Interviewer: The target is a phosphotyrosine protein phosphatase I domain-containing protein from Chlorobiales, and the binder is a nanobody.

Target sequence: MKRSILFLCTANAIRSQIAHALLESLSADFVVYSAGVTPVRTIDKLTFQTLREIGVDISSHRTSDIEEFRHVTLDILITMSATAYRDCPRWLYENEQLICGHWGFEDISGRGAARFRELRDHIMLHLRAFLAEYRPELSRDELAALVRKFTR

Starting binder: QVQLVESGGGLVQPGGSLRLSCAASGITFSGASMGWYRQAPGKQRELVARSLYRGPARYADSVKGRFTISRDNDKSTVYLQMNSLKPEDTAVYYCNIIAYDDSLDRVVTSWGQGTQVTVSS

In silico complex, binder last:
């Protein structure tokens, strides 16, 4: 049975979309979601472009509001921005079964393609390192410790 | 490019009401997500309410039932109606916009200058 993981950032247009797409491309062991605490209507053009450069197509992705997930059972929540961490709804933190982690990455809104490629590659390395230690057989406590180990 | 102008702050007695306005220019308002944040002296800025480009409004627990966010897309303005005000609502209130700029194909973010709300007996 696959574990569910949600990547949460501010707008769901850059960081959480990159993490969403890359984890889906790297592993079949997860059901992957992404959302924003203040989503925008459209994913940033450079997010599409820089992922396509490495063969990852997210044309089917859309931005989502974190509140849309109130009735979705989630195993893991990863916040990726300081704003997402601060503005995360209480109903997520009050869920004692939810494993929460913070894997913070810089806000690069408005930056050029080179900066987006650096962010993409940095997220990729982080996910690969996590996946190298991940096994589906991990207990909840072991998984929580692993998620916390990758805090940044 | 994107400019936000807040207004409507002031001094009120506990139990009173105020209505804040935030007028936006330089962006397509109907596709934007906007929020009101507040910062009390010595505290971190906190979310009060959000008016998303779609979907229902969202509120901090401390203001639910007392504050109402609304928007007028024709006037490119978001409002915060604040009723039953308490001394702990005293803060500078900031308007924030996060939107996709169609001319740039990029996400943009902007903050207003803030408007003071003081609730004092």
């Amino acid at each position: 049975m696959k574990r569910s993981i949600l990547f949460l950032c501010t707008a769901n247009a850059i960081r959480s979309q990159i993490a969403h797409a890359l984890l889906e491309s790297l592993s079949a062991d997860f059901v992957v979601y992404s959302a924003g605490v203040t989503p925008v209507r459209t994913i940033d053009k450079l997010t599409f472009q820089t992922l396509r450069e490495i063969g990852v197509d997210i044309s089917s992705h859309r931005t989502s509001d974190i509140e849309e997930f109130r009735h979705v059972t989630l195993d893991i929540l990863i916040t990726m921005s300081a704003t997402a961490y601060r503005d995360c709804p209480r109903w997520l933190y009050e869920n004692e079964q939810l494993i929460c982690g913070h894997w913070g990455f810089e806000d690069i809104s408005g930056r050029g393609a080179a900066r987006f490629r650096e962010l993409r590659d940095h997220i990729m390395l982080h996910l690969r390192a996590f996946l190298a230690e991940y096994r589906p057989e991990l207990s909840r406590d072991e998984l929580a410790a692993l998620v916390r180990k990758f805090t940044r | 490019q994107v400019q936000l102008v807040e207004s409507g702050g002031g001094l009120v007695q506990p139990g009173g009401s105020l209505r804040l306005s935030c007028a936006a220019s330089g962006i397509t308002f109907s596709g934007a997500s906007m929020g009101w944040y507040r910062q009390a002296p010595g505290k971190q800025r906190e979310l009060v309410a959000r008016s998303l480009y779609r979907g229902p409004a969202r509120y901090a627990d401390s203001v639910k039932g007392r504050f109402t966010i609304s928007r007028d897309n024709d006037k490119s303005t978001v409002y915060l109606q604040m009723n039953s005000l308490k001394p702990e609502d005293t803060a500078v209130y900031y308007c924030n916009i996060i939107a996709y700029d169609d001319s740039l194909d990029r996400v943009v973010t902007s903050w207003g200058q803030g408007t003071q709300v003081t609730v004092s007996s």

How does this design sit?

Designer: Every structure and binding effect here comes from computation, not measurement. Numbering is sequential along each chain, with no antibody scheme. The binder's CDR3 lies along the target's loop from T38 to D44 and reaches K45, L46, G110 and R111. CDR1 and CDR2 meet target V37 to R41, with CDR2 also touching E67. In the framework, binder Y37 hydrogen-bonds to target D87, and binder D61 forms a salt bridge with target R90.

Interviewer: In the first step, are D105N and R106K together expected to increase affinity?

Designer: No, a decrease is expected, so the start remains the working design. In CDR3, D105 has a salt bridge and a backbone hydrogen bond with target K45. R106 pairs with target D44, touches L46 and G110, and bonds to the R111 backbone. The variant has no reliable pose. Asparagine lacks the charge and lysine has fewer hydrogen-bond donors, so either could be responsible.

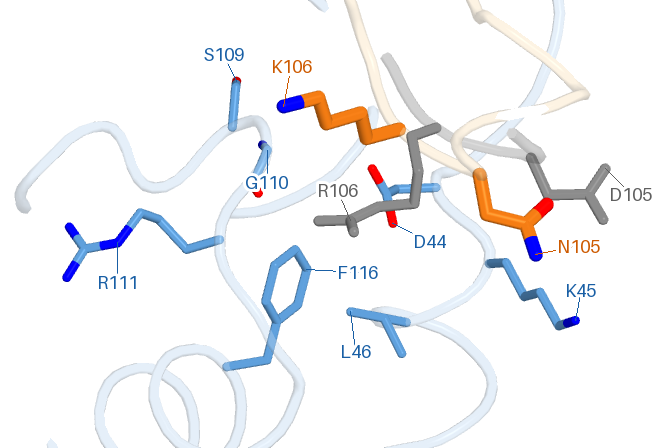
D105N and R106K laid onto the earlier pose near target D44, K45, L46 and R111, with old side chains gray, new ones orange and target residues blue. Dashes in these pictures mark polar contacts in a single prediction; only those that persist from model to model count as bonds in the text.

Interviewer: Suppose I claim that S33N makes a better binder. Do you agree?

Designer: I agree: it is predicted to bind far better and becomes the working design. In CDR1, serine hydrogen-bonds to the backbone of target P39. Asparagine keeps that bond and also reaches the T38 backbone, probably thanks to its longer amide side chain. Meanwhile, binder R50 trades its bond to the target V37 backbone for a salt bridge with D87, and binder I98 loses touch with target T38 and V40.

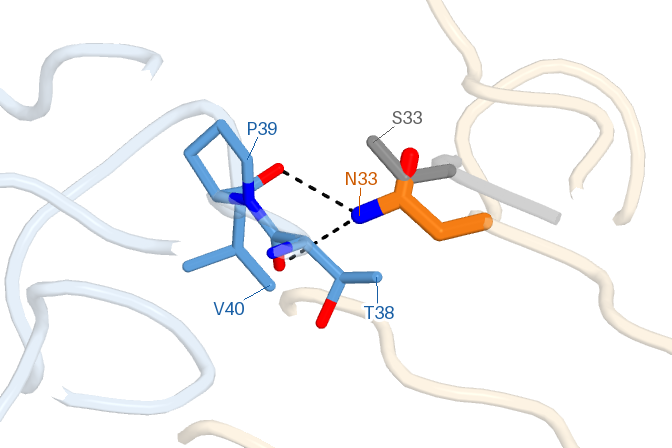
S33N beside target T38, P39 and V40.

Interviewer: Would you estimate that Y100R improves, impairs or maintains binding?

Designer: It likely impairs it severely, and is dropped. The CDR3 tyrosine rests against target R41 and T42, whereas the arginine variant cannot be placed with confidence. A positive charge so near target R41 and K45 may be repelled.

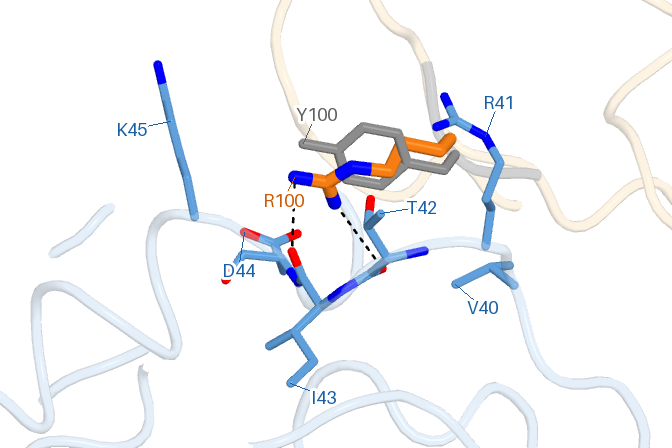
Y100R beside the target stretch from V40 to K45.

Interviewer: What's the binding outcome of R58V with L104G?

Designer: A large predicted reduction, so neither stays. R58, in CDR2, has a salt bridge with target D65 and touches E67, while L104, in CDR3, only grazes target K45. No dependable pose emerges. Valine cannot pair with that acidic patch, and glycine may loosen the loop, but their effects can't be separated.

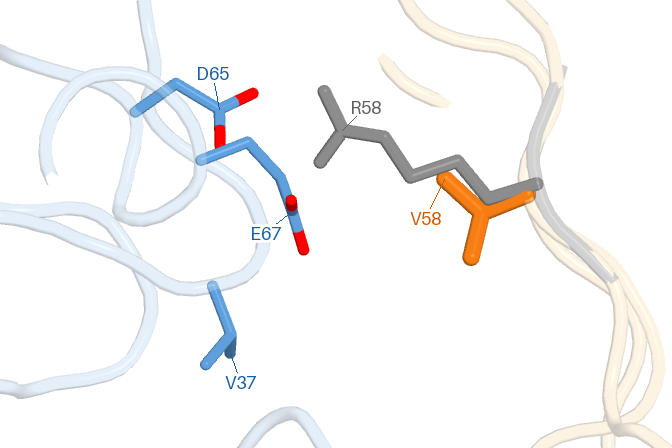
R58V laid onto the earlier pose near target V37, D65 and E67.

Interviewer: What do N33V and L52T do to the strength of the complex?

Designer: They weaken it greatly in the prediction and are set aside. Binder N33 bonds to the backbone of target T38 and P39, and L52, in CDR2, leans on T38. The variant's placement is uncertain. Valine's side chain cannot hydrogen-bond and threonine offers less nonpolar surface, so both could contribute.

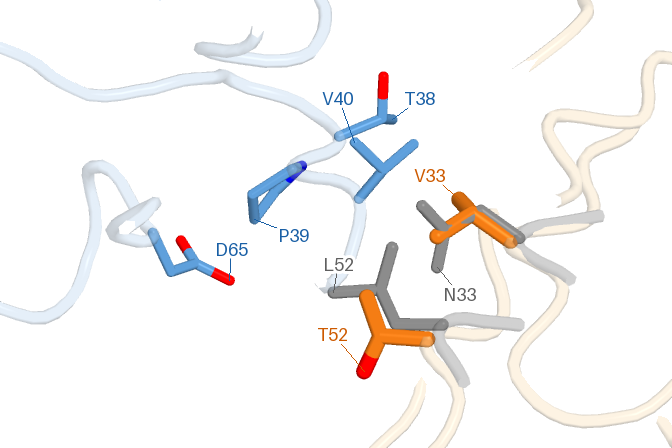
N33V and L52T laid onto the earlier pose near target T38, P39, V40 and D65.

Interviewer: How should Y53H rank against the working design?

Designer: Far below it in predicted binding, so tyrosine stays. This CDR2 residue covers target V40 and R41, while histidine keeps only R41. The smaller, more polar ring seems to cover this surface less well.

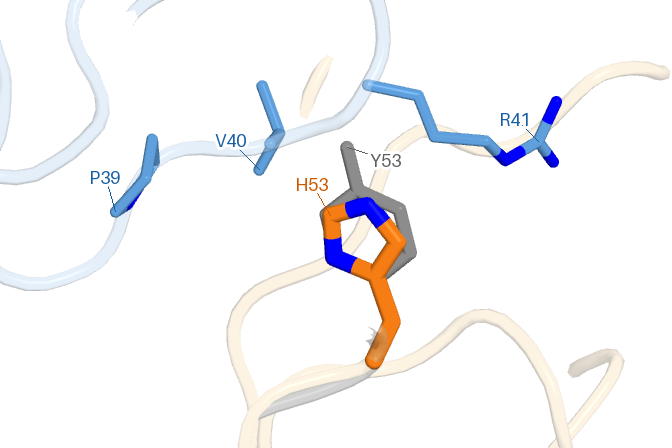
Y53H beside target P39, V40 and R41.

Interviewer: Should we expect higher affinity from Y100L with L104F?

Designer: No, little change is expected, and the working design stands. Tyrosine's contacts with target R41 and T42 give way to leucine's with V40 and R41. Binder 104 goes from brushing target K45 to making a backbone hydrogen bond with T42. Binder L47 and V107 gain contacts with target D87 and S109 respectively, but V107 leaves target V40 and binder D102 loses its salt bridge to R41. The gains and losses may cancel.

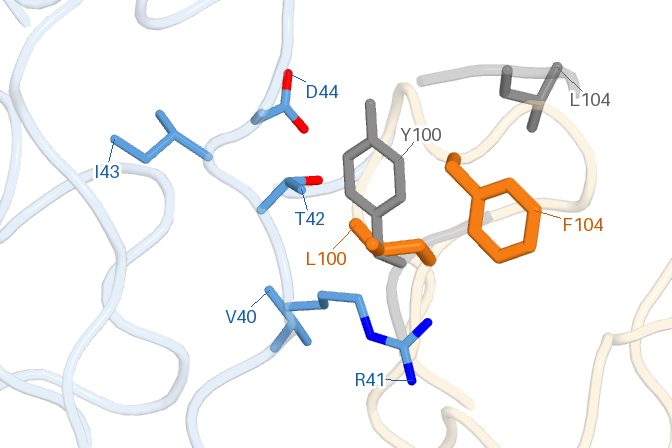
Y100L and L104F beside the target stretch from V40 to D44.

Interviewer: My next claim is that D102E with L104V binds better. Agree or disagree?

Designer: Agree, it is modelled to bind better, and both replacements enter the working design. In CDR3, glutamate keeps aspartate's salt bridge with target R41, and valine, like leucine, hardly meets target K45. The unchanged contacts don't explain the gain. Glutamate's extra reach might help, but this step can't assign the credit.

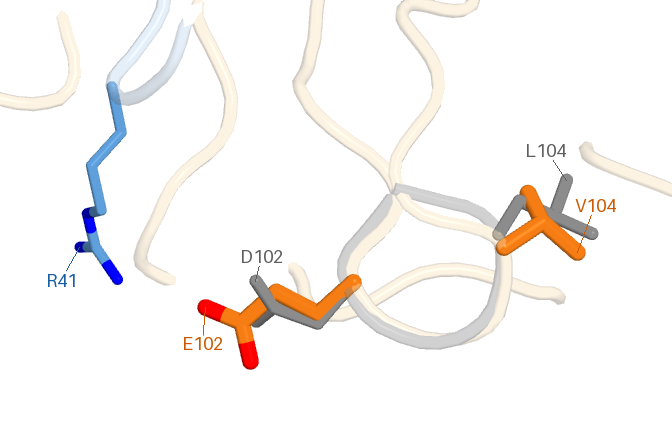
D102E and L104V with target R41.

Interviewer: What is your estimate for Y53I?

Designer: It likely impairs binding badly, and is not kept. Isoleucine still touches target V40 and R41. Around target T38, binder N33 swaps a hydrogen bond for simple contact, R50 gains a hydrogen bond and I98 gains contact. These shifts don't clearly explain so large a drop. Since histidine also fares poorly, I infer that tyrosine's broad ring or its hydroxyl matters.

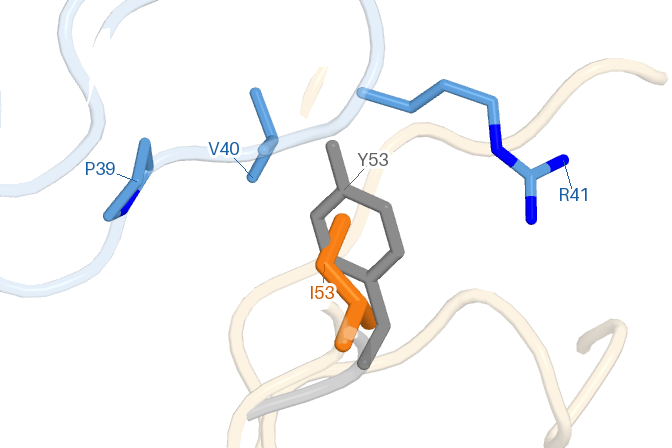
Y53I beside target P39, V40 and R41.

Interviewer: What outcome follows from N33R with L52N?

Designer: A steep reduction in predicted binding, so both are discarded. The binder residues that hold target T38 and P39 are replaced, and no trustworthy pose results. Arginine may be too long for this spot, and asparagine may be a poor substitute for leucine's nonpolar surface.

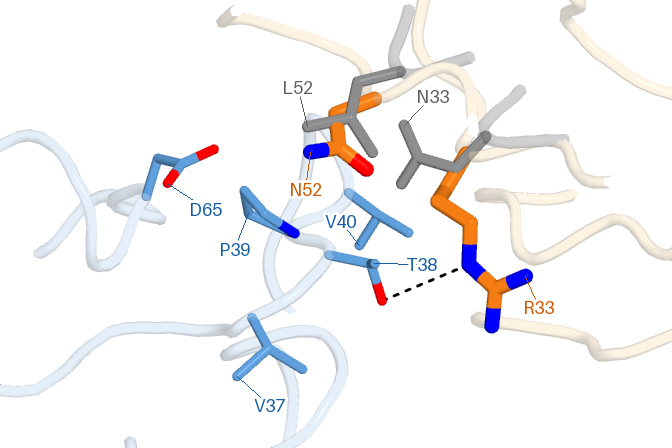
N33R and L52N near target V37 to V40 and D65.

Interviewer: What does Y100N do to the complex?

Designer: It strengthens it, by prediction, and joins the working design. Tyrosine at this point just rests against target T42. Asparagine touches V40 and T42, and hydrogen-bonds to the backbone of R41 and T42 and to the T42 side chain. A compact, neutral amide appears to suit this loop's exposed polar groups, which tyrosine and leucine leave unbonded from this position.

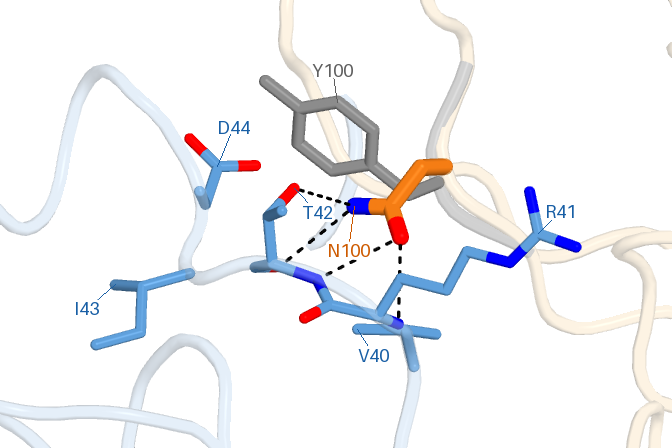
Y100N beside the target stretch from V40 to D44.

Interviewer: Where does R50L with V104L rank?

Designer: Level with the working design in computed binding, so it isn't adopted. In CDR2, leucine keeps arginine's contact with target T38 but gives up D87, salt bridge included. Binder 104 still only skims target K45. Binder Y37 loses its bond to target D87, while binder R45 gains a backbone hydrogen bond to target R86. Either the D87 contacts add little or the new bond compensates.

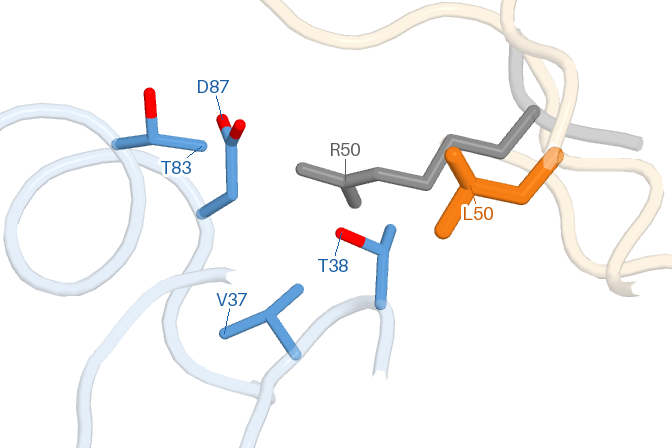
R50L near target V37, T38, T83 and D87.

Interviewer: Is affinity expected to rise with N33F and V107S?

Designer: No, a large decrease is expected, and neither is retained. Binder N33 supplies the bonds to target T38 and P39, while V107, in CDR3, touches target V40 and D44 and bonds to D44 through its backbone. The variant has no convincing pose. Phenylalanine is bulky and lacks the amide, and serine sheds nonpolar surface, so either may be at fault.

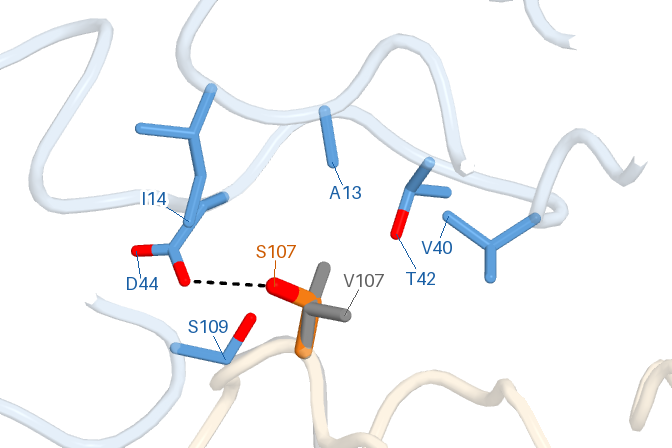
V107S near target A13, V40, D44 and S109.

Interviewer: Say I claim that V107N alone gives a better binder. Your view?

Designer: I disagree: it is predicted to bind worse, so valine stays. Asparagine keeps the target D44 contacts, touches A13 and adds a backbone bond with G110, but leaves V40. Binder N33, R50 and I98 gain contacts with target T38, yet R50 lies less closely against D87, and binder N100 loses its bond to the R41 backbone and its snug fit against T42. Valine's nonpolar contact with target V40 may help seat CDR3.

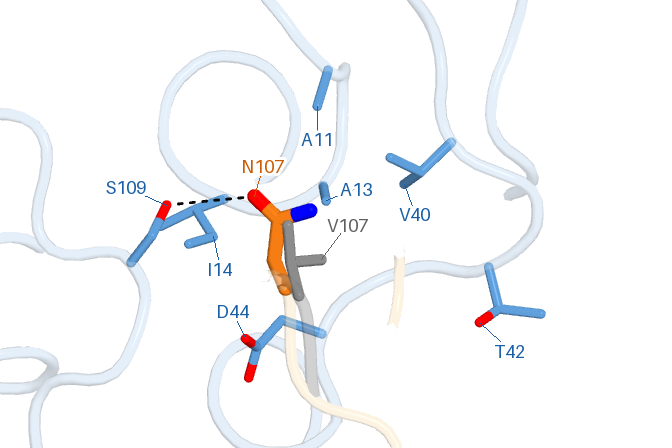
V107N near target A13, V40, D44 and G110's neighbour S109.

Interviewer: And your estimate for V104L alone?

Designer: It likely maintains binding, leaving the working design unchanged. Either residue scarcely reaches target K45. Binder Y37 again loses its bond to target D87, at no evident cost. This indifference suggests that D102E drove the earlier paired gain, although it was never tried alone.

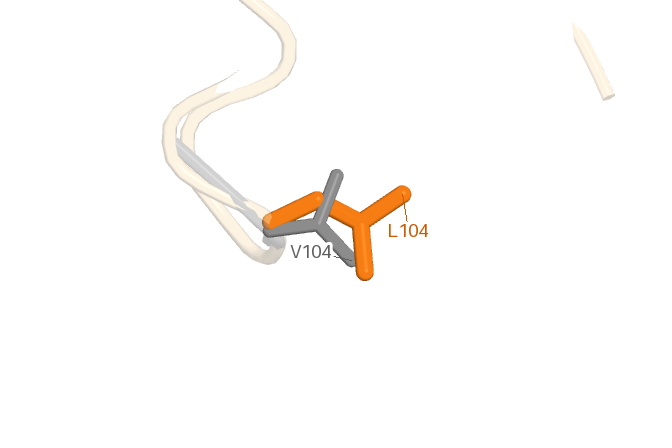
V104L, with no target residue close enough to be drawn.

Interviewer: Which design is best overall?

Designer: The one carrying S33N, Y100N, D102E and L104V. It is predicted to bind far better than the start, with a confidently modelled interface.

Final binder: QVQLVESGGGLVQPGGSLRLSCAASGITFSGANMGWYRQAPGKQRELVARSLYRGPARYADSVKGRFTISRDNDKSTVYLQMNSLKPEDTAVYYCNIIANDESVDRVVTSWGQGTQVTVSS

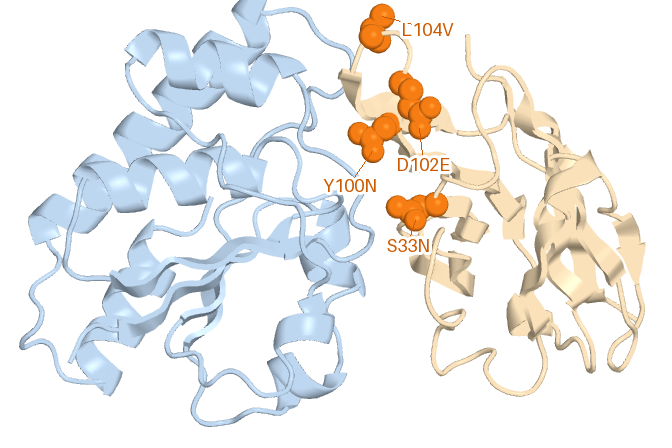
The final complex, with the target pale blue, the binder pale orange and side chains that differ from the start as orange spheres.

Interviewer: What does this target want from a binder?

Designer: The predictions favor a close fit to its T38 to D44 loop. That means asparagines at binder 33 and 100 for backbone hydrogen bonds, tyrosine at 53 over target V40 and R41, and nonpolar valine at 107 against V40.

Around these, they favor matched charges: binder E102 with target R41, R106 with D44, R58 with D65 and D61 with R90, plus D105 beside K45. The support for R58, D105 and R106, as for L52 against target T38, comes only from paired replacements, and D61 is untested. Binder 104 accepts valine or leucine, and 50 appears to tolerate leucine.

They disfavor arginine at binder 100, histidine or isoleucine at 53, and polar residues at 107. Valine, arginine and phenylalanine at 33 also look unwise, though each came with a second replacement.